# Shaping a minibinder against ribonuclease HII

How can a small protein cover greasy side chains without stranding the polar groups among them? This site on bacterial ribonuclease HII mixes both across helices, strands and loops, and any polar group that loses its water needs a new partner.

Target sequence: MVTHLQLGVDEVGRGALCGPVVSAAVVLDGAGMAKLRQGGLRESKQLSPKQRQAWVPRIQALALAWHIAWAEPQEIDTYNILQATLLSMRRAVMAIPLTPDICLVDGCHAIPDLPYPQRAVIQGDATEISIAAASILAKVWRDEYLCQLAPAYPVYNLACNKGYGTLNHRLALQRYGPSSIHRLSFRPCQLSQTKLP

Starting binder, 77 residues: MNQERRFKEQLKRFKEALKNAEGDNSELQKRLFRKYEQLKSIYDRYFKKIKDKEIKELFKEVSEKIEEKKKRAEKNQ

All structures and binding effects here are model predictions, not experimental findings. Each variant is compared with the baseline, the best design so far.

## Q to S at position 3, R to K at position 31

Q: Is the binder worse with S3 and K31?

A: No, it is predicted to bind better, and becomes the baseline. On binder helix 1, S3 keeps glutamine's hydrogen bond to the target's T99 backbone but rests against L98 instead of V2 and T99. On helix 2, R31 grazed target W70, while K31 has no steady partner. The pose also shifts, so neither substitution can claim the gain.

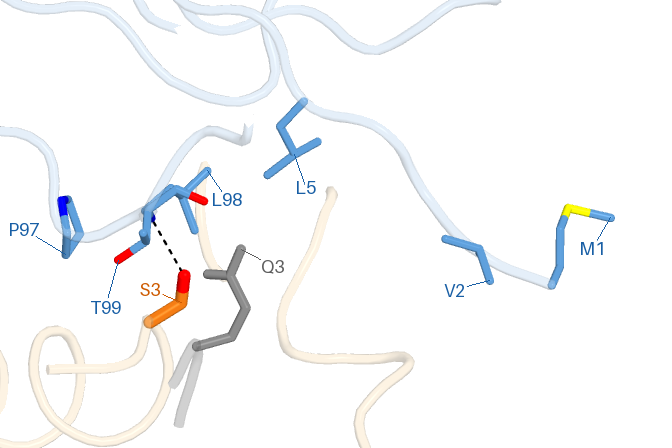
Q to S at position 3 near target V2, L98 and T99, with the old side chain gray, the new orange and the target blue. Dashes in these pictures mark polar contacts in a single prediction; the description keeps to bonds found in a majority of the models.

## Q to F at position 10

Q: Would F10 strengthen binding?

A: No, predicted binding weakens. Q10, on helix 1, hydrogen-bonds to the target's A95 backbone. Phenylalanine lies against A95, I96 and P97 but cannot make that bond, which may matter more than added nonpolar surface.

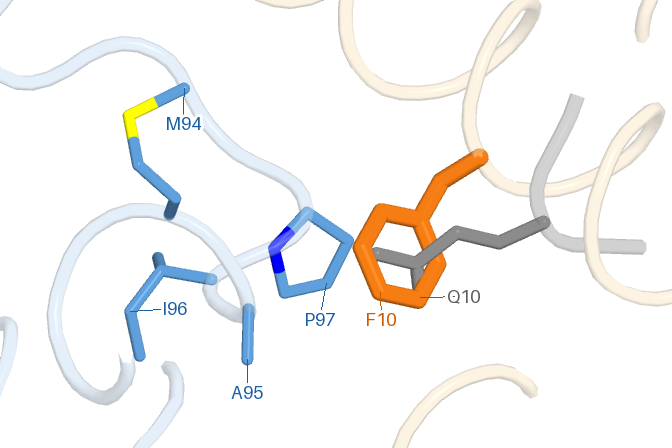
Q to F at position 10 beside target A95, I96 and P97.

## F to R at position 7, Y to H at position 46

Q: Stronger, weaker or unchanged with R7 and H46?

A: Much weaker in the model, which finds no reliable placement. Binder F7 covered target P97, and Y46, on helix 2, covered L5 and L98. More polar replacements plausibly suit these greasy partners poorly, though either could be responsible.

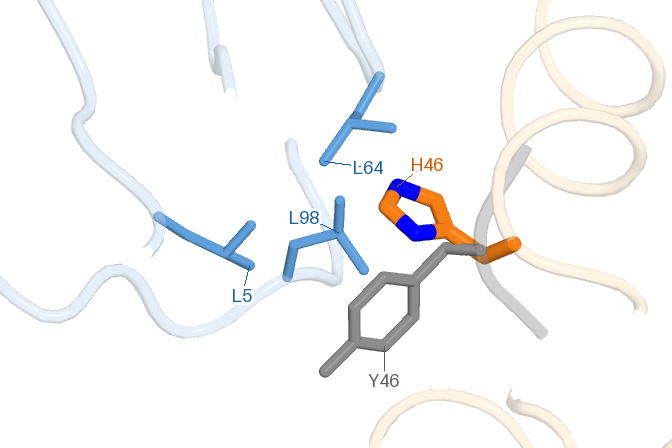
Y to H at position 46, overlaid on the earlier pose, near target L5, L64 and L98.

## S to T at position 3, Q to W at position 10

Q: Do T3 and W10 make a worse binder?

A: Yes, far worse by prediction, with no dependable pose. Threonine adds a branch beside target L98 and T99, while tryptophan removes the amide that bonded to A95. A second aromatic at position 10 invites suspicion, but its effect is not isolated.

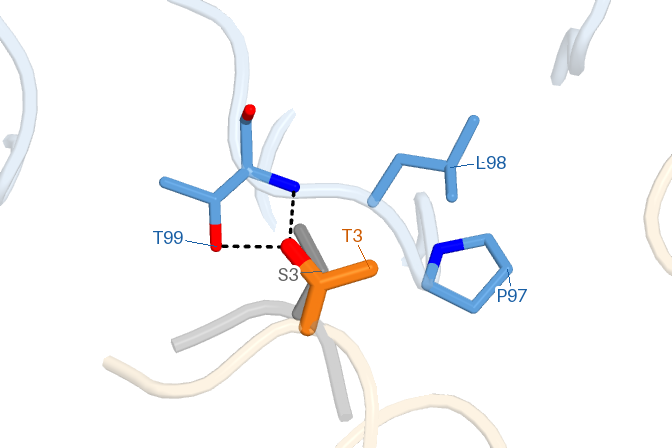
S to T at position 3 beside target P97, L98 and T99.

## R to E at position 6

Q: If the binder carried E6, would it hold more tightly?

A: No, computed binding falls sharply and the pose becomes uncertain. From helix 1, R6 hydrogen-bonds to target T99 and the backbone of I96 and L98. Backbone carbonyls need donors, which the shorter, negative glutamate cannot supply, a likely reason for the loss.

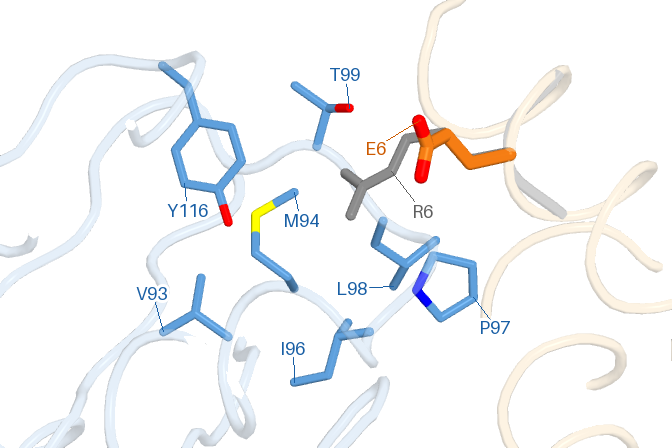
R to E at position 6, overlaid on the earlier pose, near target I96, L98 and T99.

## A to E at position 17, K to F at position 30

Q: Where does this pair belong: stronger, weaker or no change?

A: Stronger, as modelled, and it becomes the baseline. Binder position 17 makes no lasting contact either way. K30 had none either, but F30 reaches from helix 2 to target W141, E144, Y145 and Q148. That partly aromatic patch probably welcomes a ring, although the paired substitution and a shifted pose leave the credit uncertain.

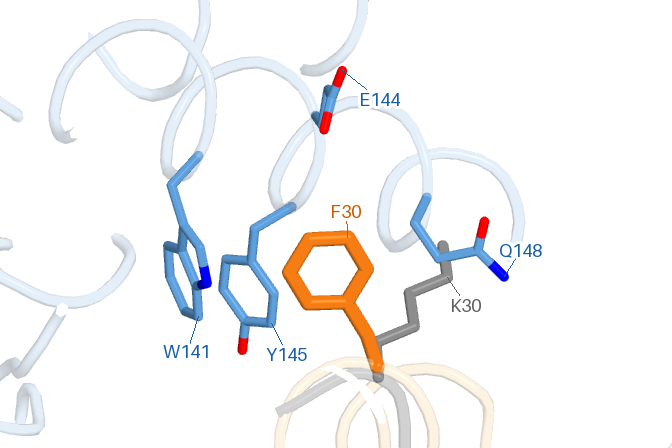
K to F at position 30, with the old binder overlaid on the new pose, near target W141, E144, Y145 and Q148.

## E to D at position 27, K to R at position 35

Q: Is binding poorer with D27 and R35?

A: Yes, it is predicted to be weaker. On helix 2, D27 keeps glutamate's contacts with target Y145 and L149 and no longer sits close to the like-charged E72. However, R35 only brushes H67 and W70, whereas K35 lay against W70. That looser fit may be the cost.

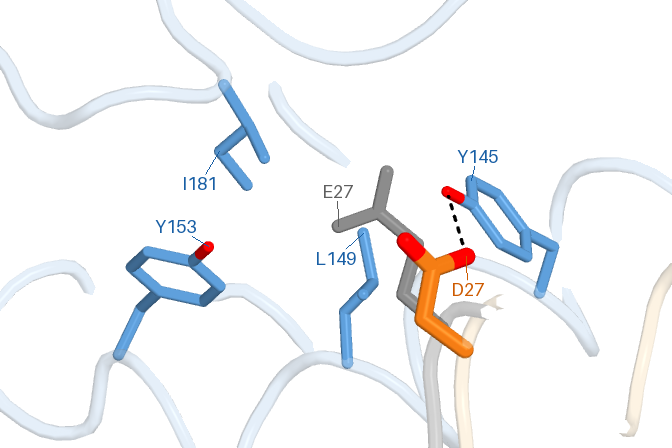
E to D at position 27 near target Y145 and L149.

## K to M at position 31, Y to V at position 46

Q: Would M31 and V46 improve binding?

A: No, predicted binding drops steeply, leaving no trustworthy pose. In the current baseline, K31 lies against target W70, W141 and Y145, hydrogen-bonds to Y145 and forms a salt bridge with E72. Y46 touches L64 and L98 and bonds to the L64 backbone. Both replacements lose polar tips, and either loss could matter.

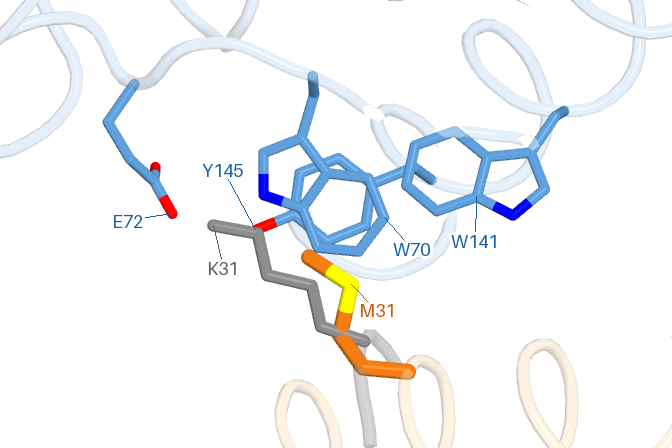
K to M at position 31 among target W70, E72, W141 and Y145.

## S to P at position 3

Q: Stronger, weaker or unchanged with P3?

A: Essentially unchanged in the model, so S3 stays. Serine here only rests against target P97, and proline does likewise. Proline is often tolerated near the start of a helix.

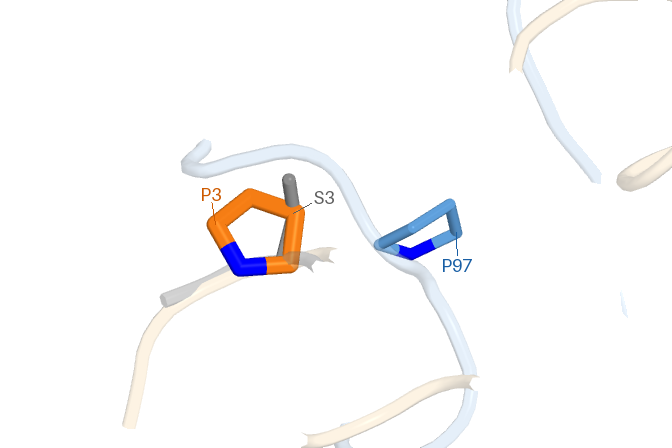
S to P at position 3 beside target P97.

## R to Y at position 45

Q: Does Y45 leave the binder worse off?

A: Yes, the prediction is far worse, without a credible pose. R45, on helix 2, lies along target L64 and hydrogen-bonds to the A63 backbone. A rigid ring probably cannot reproduce that flexible reach.

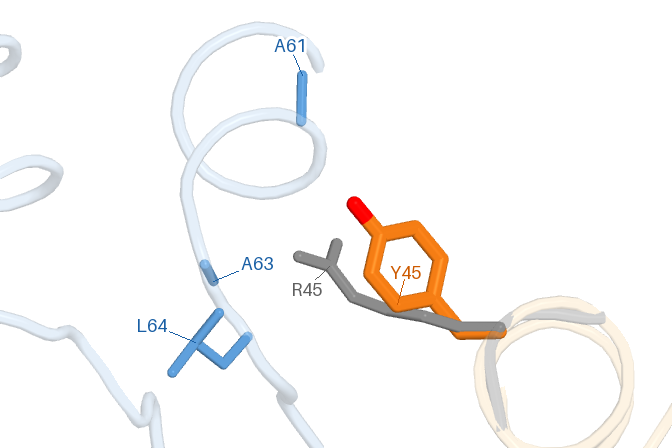
R to Y at position 45, overlaid on the earlier pose, near target A61, A63 and L64.

## K to M at position 31, Q to S at position 38

Q: Would M31 with S38 tighten binding?

A: No, modelled binding is much weaker, and no pose is convincing. Methionine again cannot pair with target E72. Serine shortens Q38, a helix 2 residue lying along target W66, H67 and I68 and bonding to the last two. This variant alone cannot separate the effects.

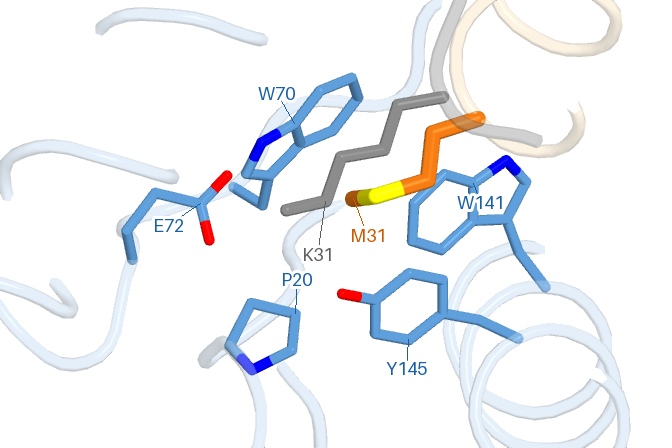
K to M at position 31 near target P20, W70, E72, W141 and Y145.

## Q to S at position 38

Q: Which bin fits S38 alone: stronger, weaker or no change?

A: Stronger, by prediction, giving a new baseline. Serine gives up target I68, keeps the H67 hydrogen bond and adds one to the W66 backbone, perhaps fitting closer to the strand. This points to M31 as the previous variant's liability, probably through losing lysine's charged tip.

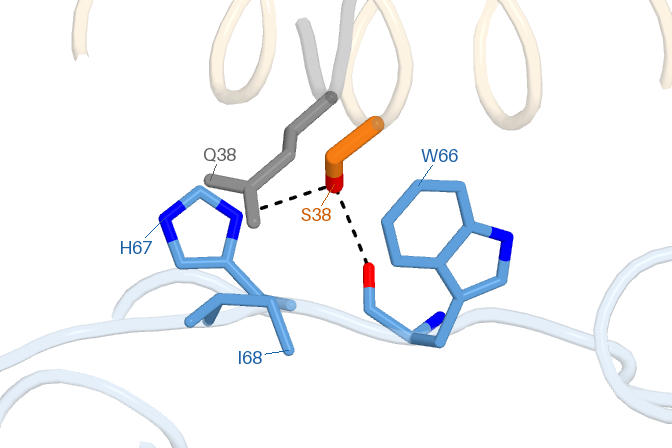
Q to S at position 38 beside target W66, H67 and I68.

## I to F at position 42

Q: Is the binder worse with F42?

A: No, it is expected to bind better, and F42 is carried forward. From helix 2, isoleucine touched target A65 and P97, and the ring reaches L98 as well, plausibly filling this nonpolar patch more fully. Binder S41 also gains a hydrogen bond to target W66.

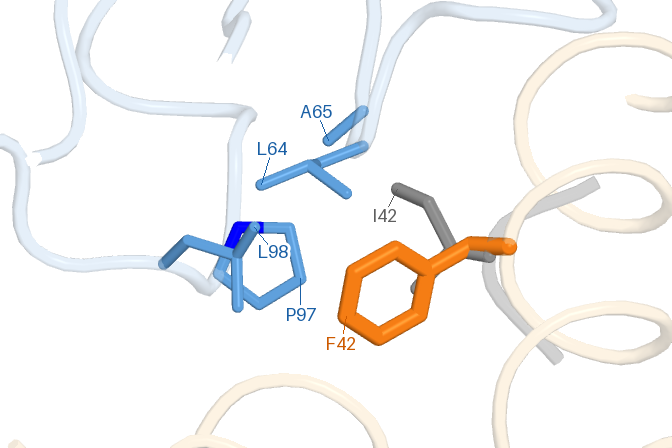
I to F at position 42 near target A65, P97 and L98.

## S to A at position 26, R to S at position 34

Q: Would A26 and S34 strengthen binding?

A: No, predicted binding stays about the same, as does the baseline. Both sit on helix 2. Alanine loses only a glancing contact with target Q148. S34 trades arginine's salt bridge with target E144 for a hydrogen bond to W141, which may compensate.

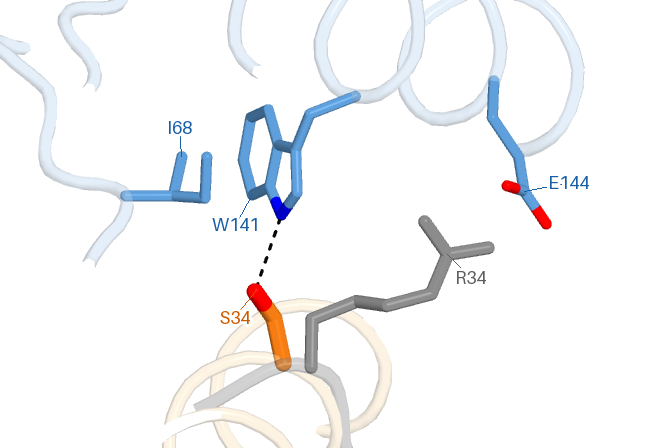
R to S at position 34 near target W141 and E144.

## E to Y at position 27, R to K at position 45

Q: Stronger, weaker or unchanged with Y27 and K45?

A: No real change is predicted, so neither is kept. Y27 adds target Q148 to glutamate's contacts with Y145 and L149. K45 leaves target L64 but keeps arginine's backbone bonds to A61 and A63 and adds Q60, apparently preserving its role.

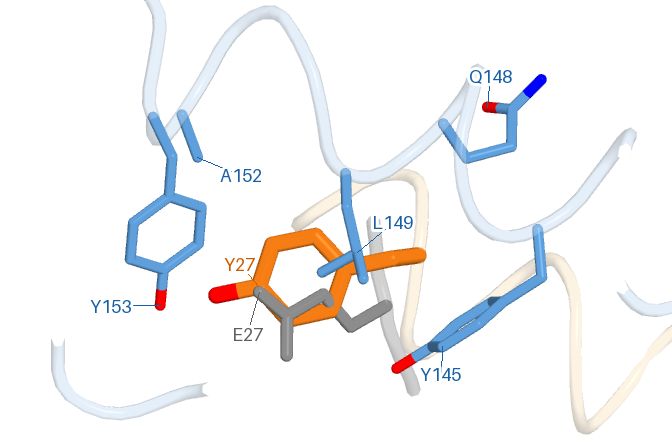
E to Y at position 27 beside target Y145, Q148 and L149.

## N to S at position 25

Q: Does S25 make a worse binder?

A: No, computed binding is about the same, and N25 stays. Neither side chain makes steady target contact from this binder loop.

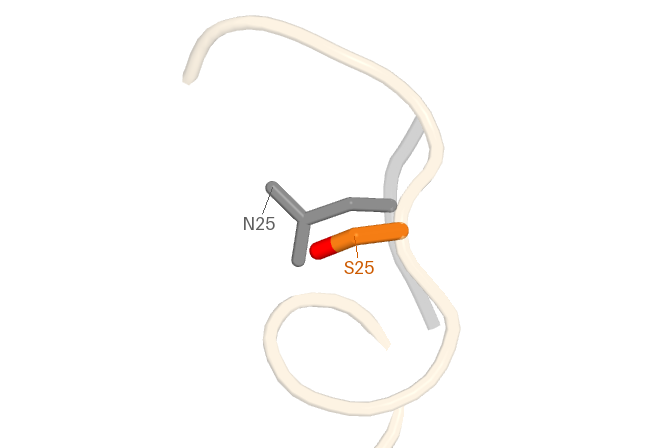
N to S at position 25, with no target residue close enough to draw.

## What the target wants

The best design carries S3, E17, F30, K31, S38 and F42, and is predicted to bind far better than the start.

Final sequence: MNSERRFKEQLKRFKEELKNAEGDNSELQFKLFRKYESLKSFYDRYFKKIKDKEIKELFKEVSEKIEEKKKRAEKNQ

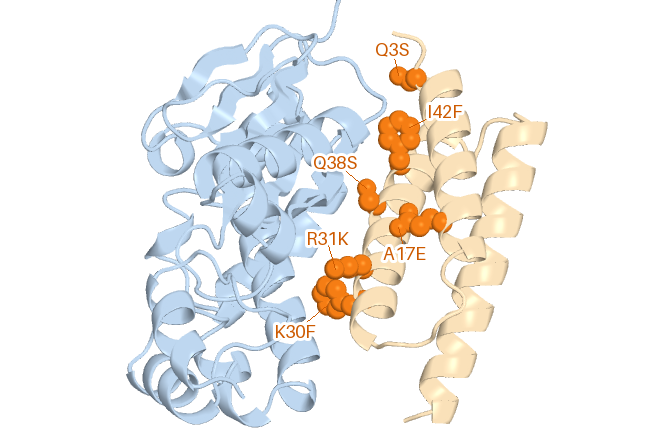
The final complex, with the target pale blue, the binder pale orange and substituted side chains as orange spheres.

The predictions favor hydrogen-bond donors facing the target's backbone: binder R6 at I96, Q10 at A95, a small S38 at W66, and arginine or perhaps lysine at position 45 near A61 and A63. They also favor binder K31, lying among the target's aromatic rings and paired with E72.

Rings suit binder position 42, over target A65, P97 and L98, and probably position 30, against W141 and Y145. F7 and Y46 look worth keeping, although neither was changed alone. Positions 25, 26 and 34 appear more forgiving.

The predictions argue against an acid at binder position 6, aromatics at 10 or 45, and methionine at 31. In each case, the substitution displaces a side chain that gave one of the target's polar groups a partner.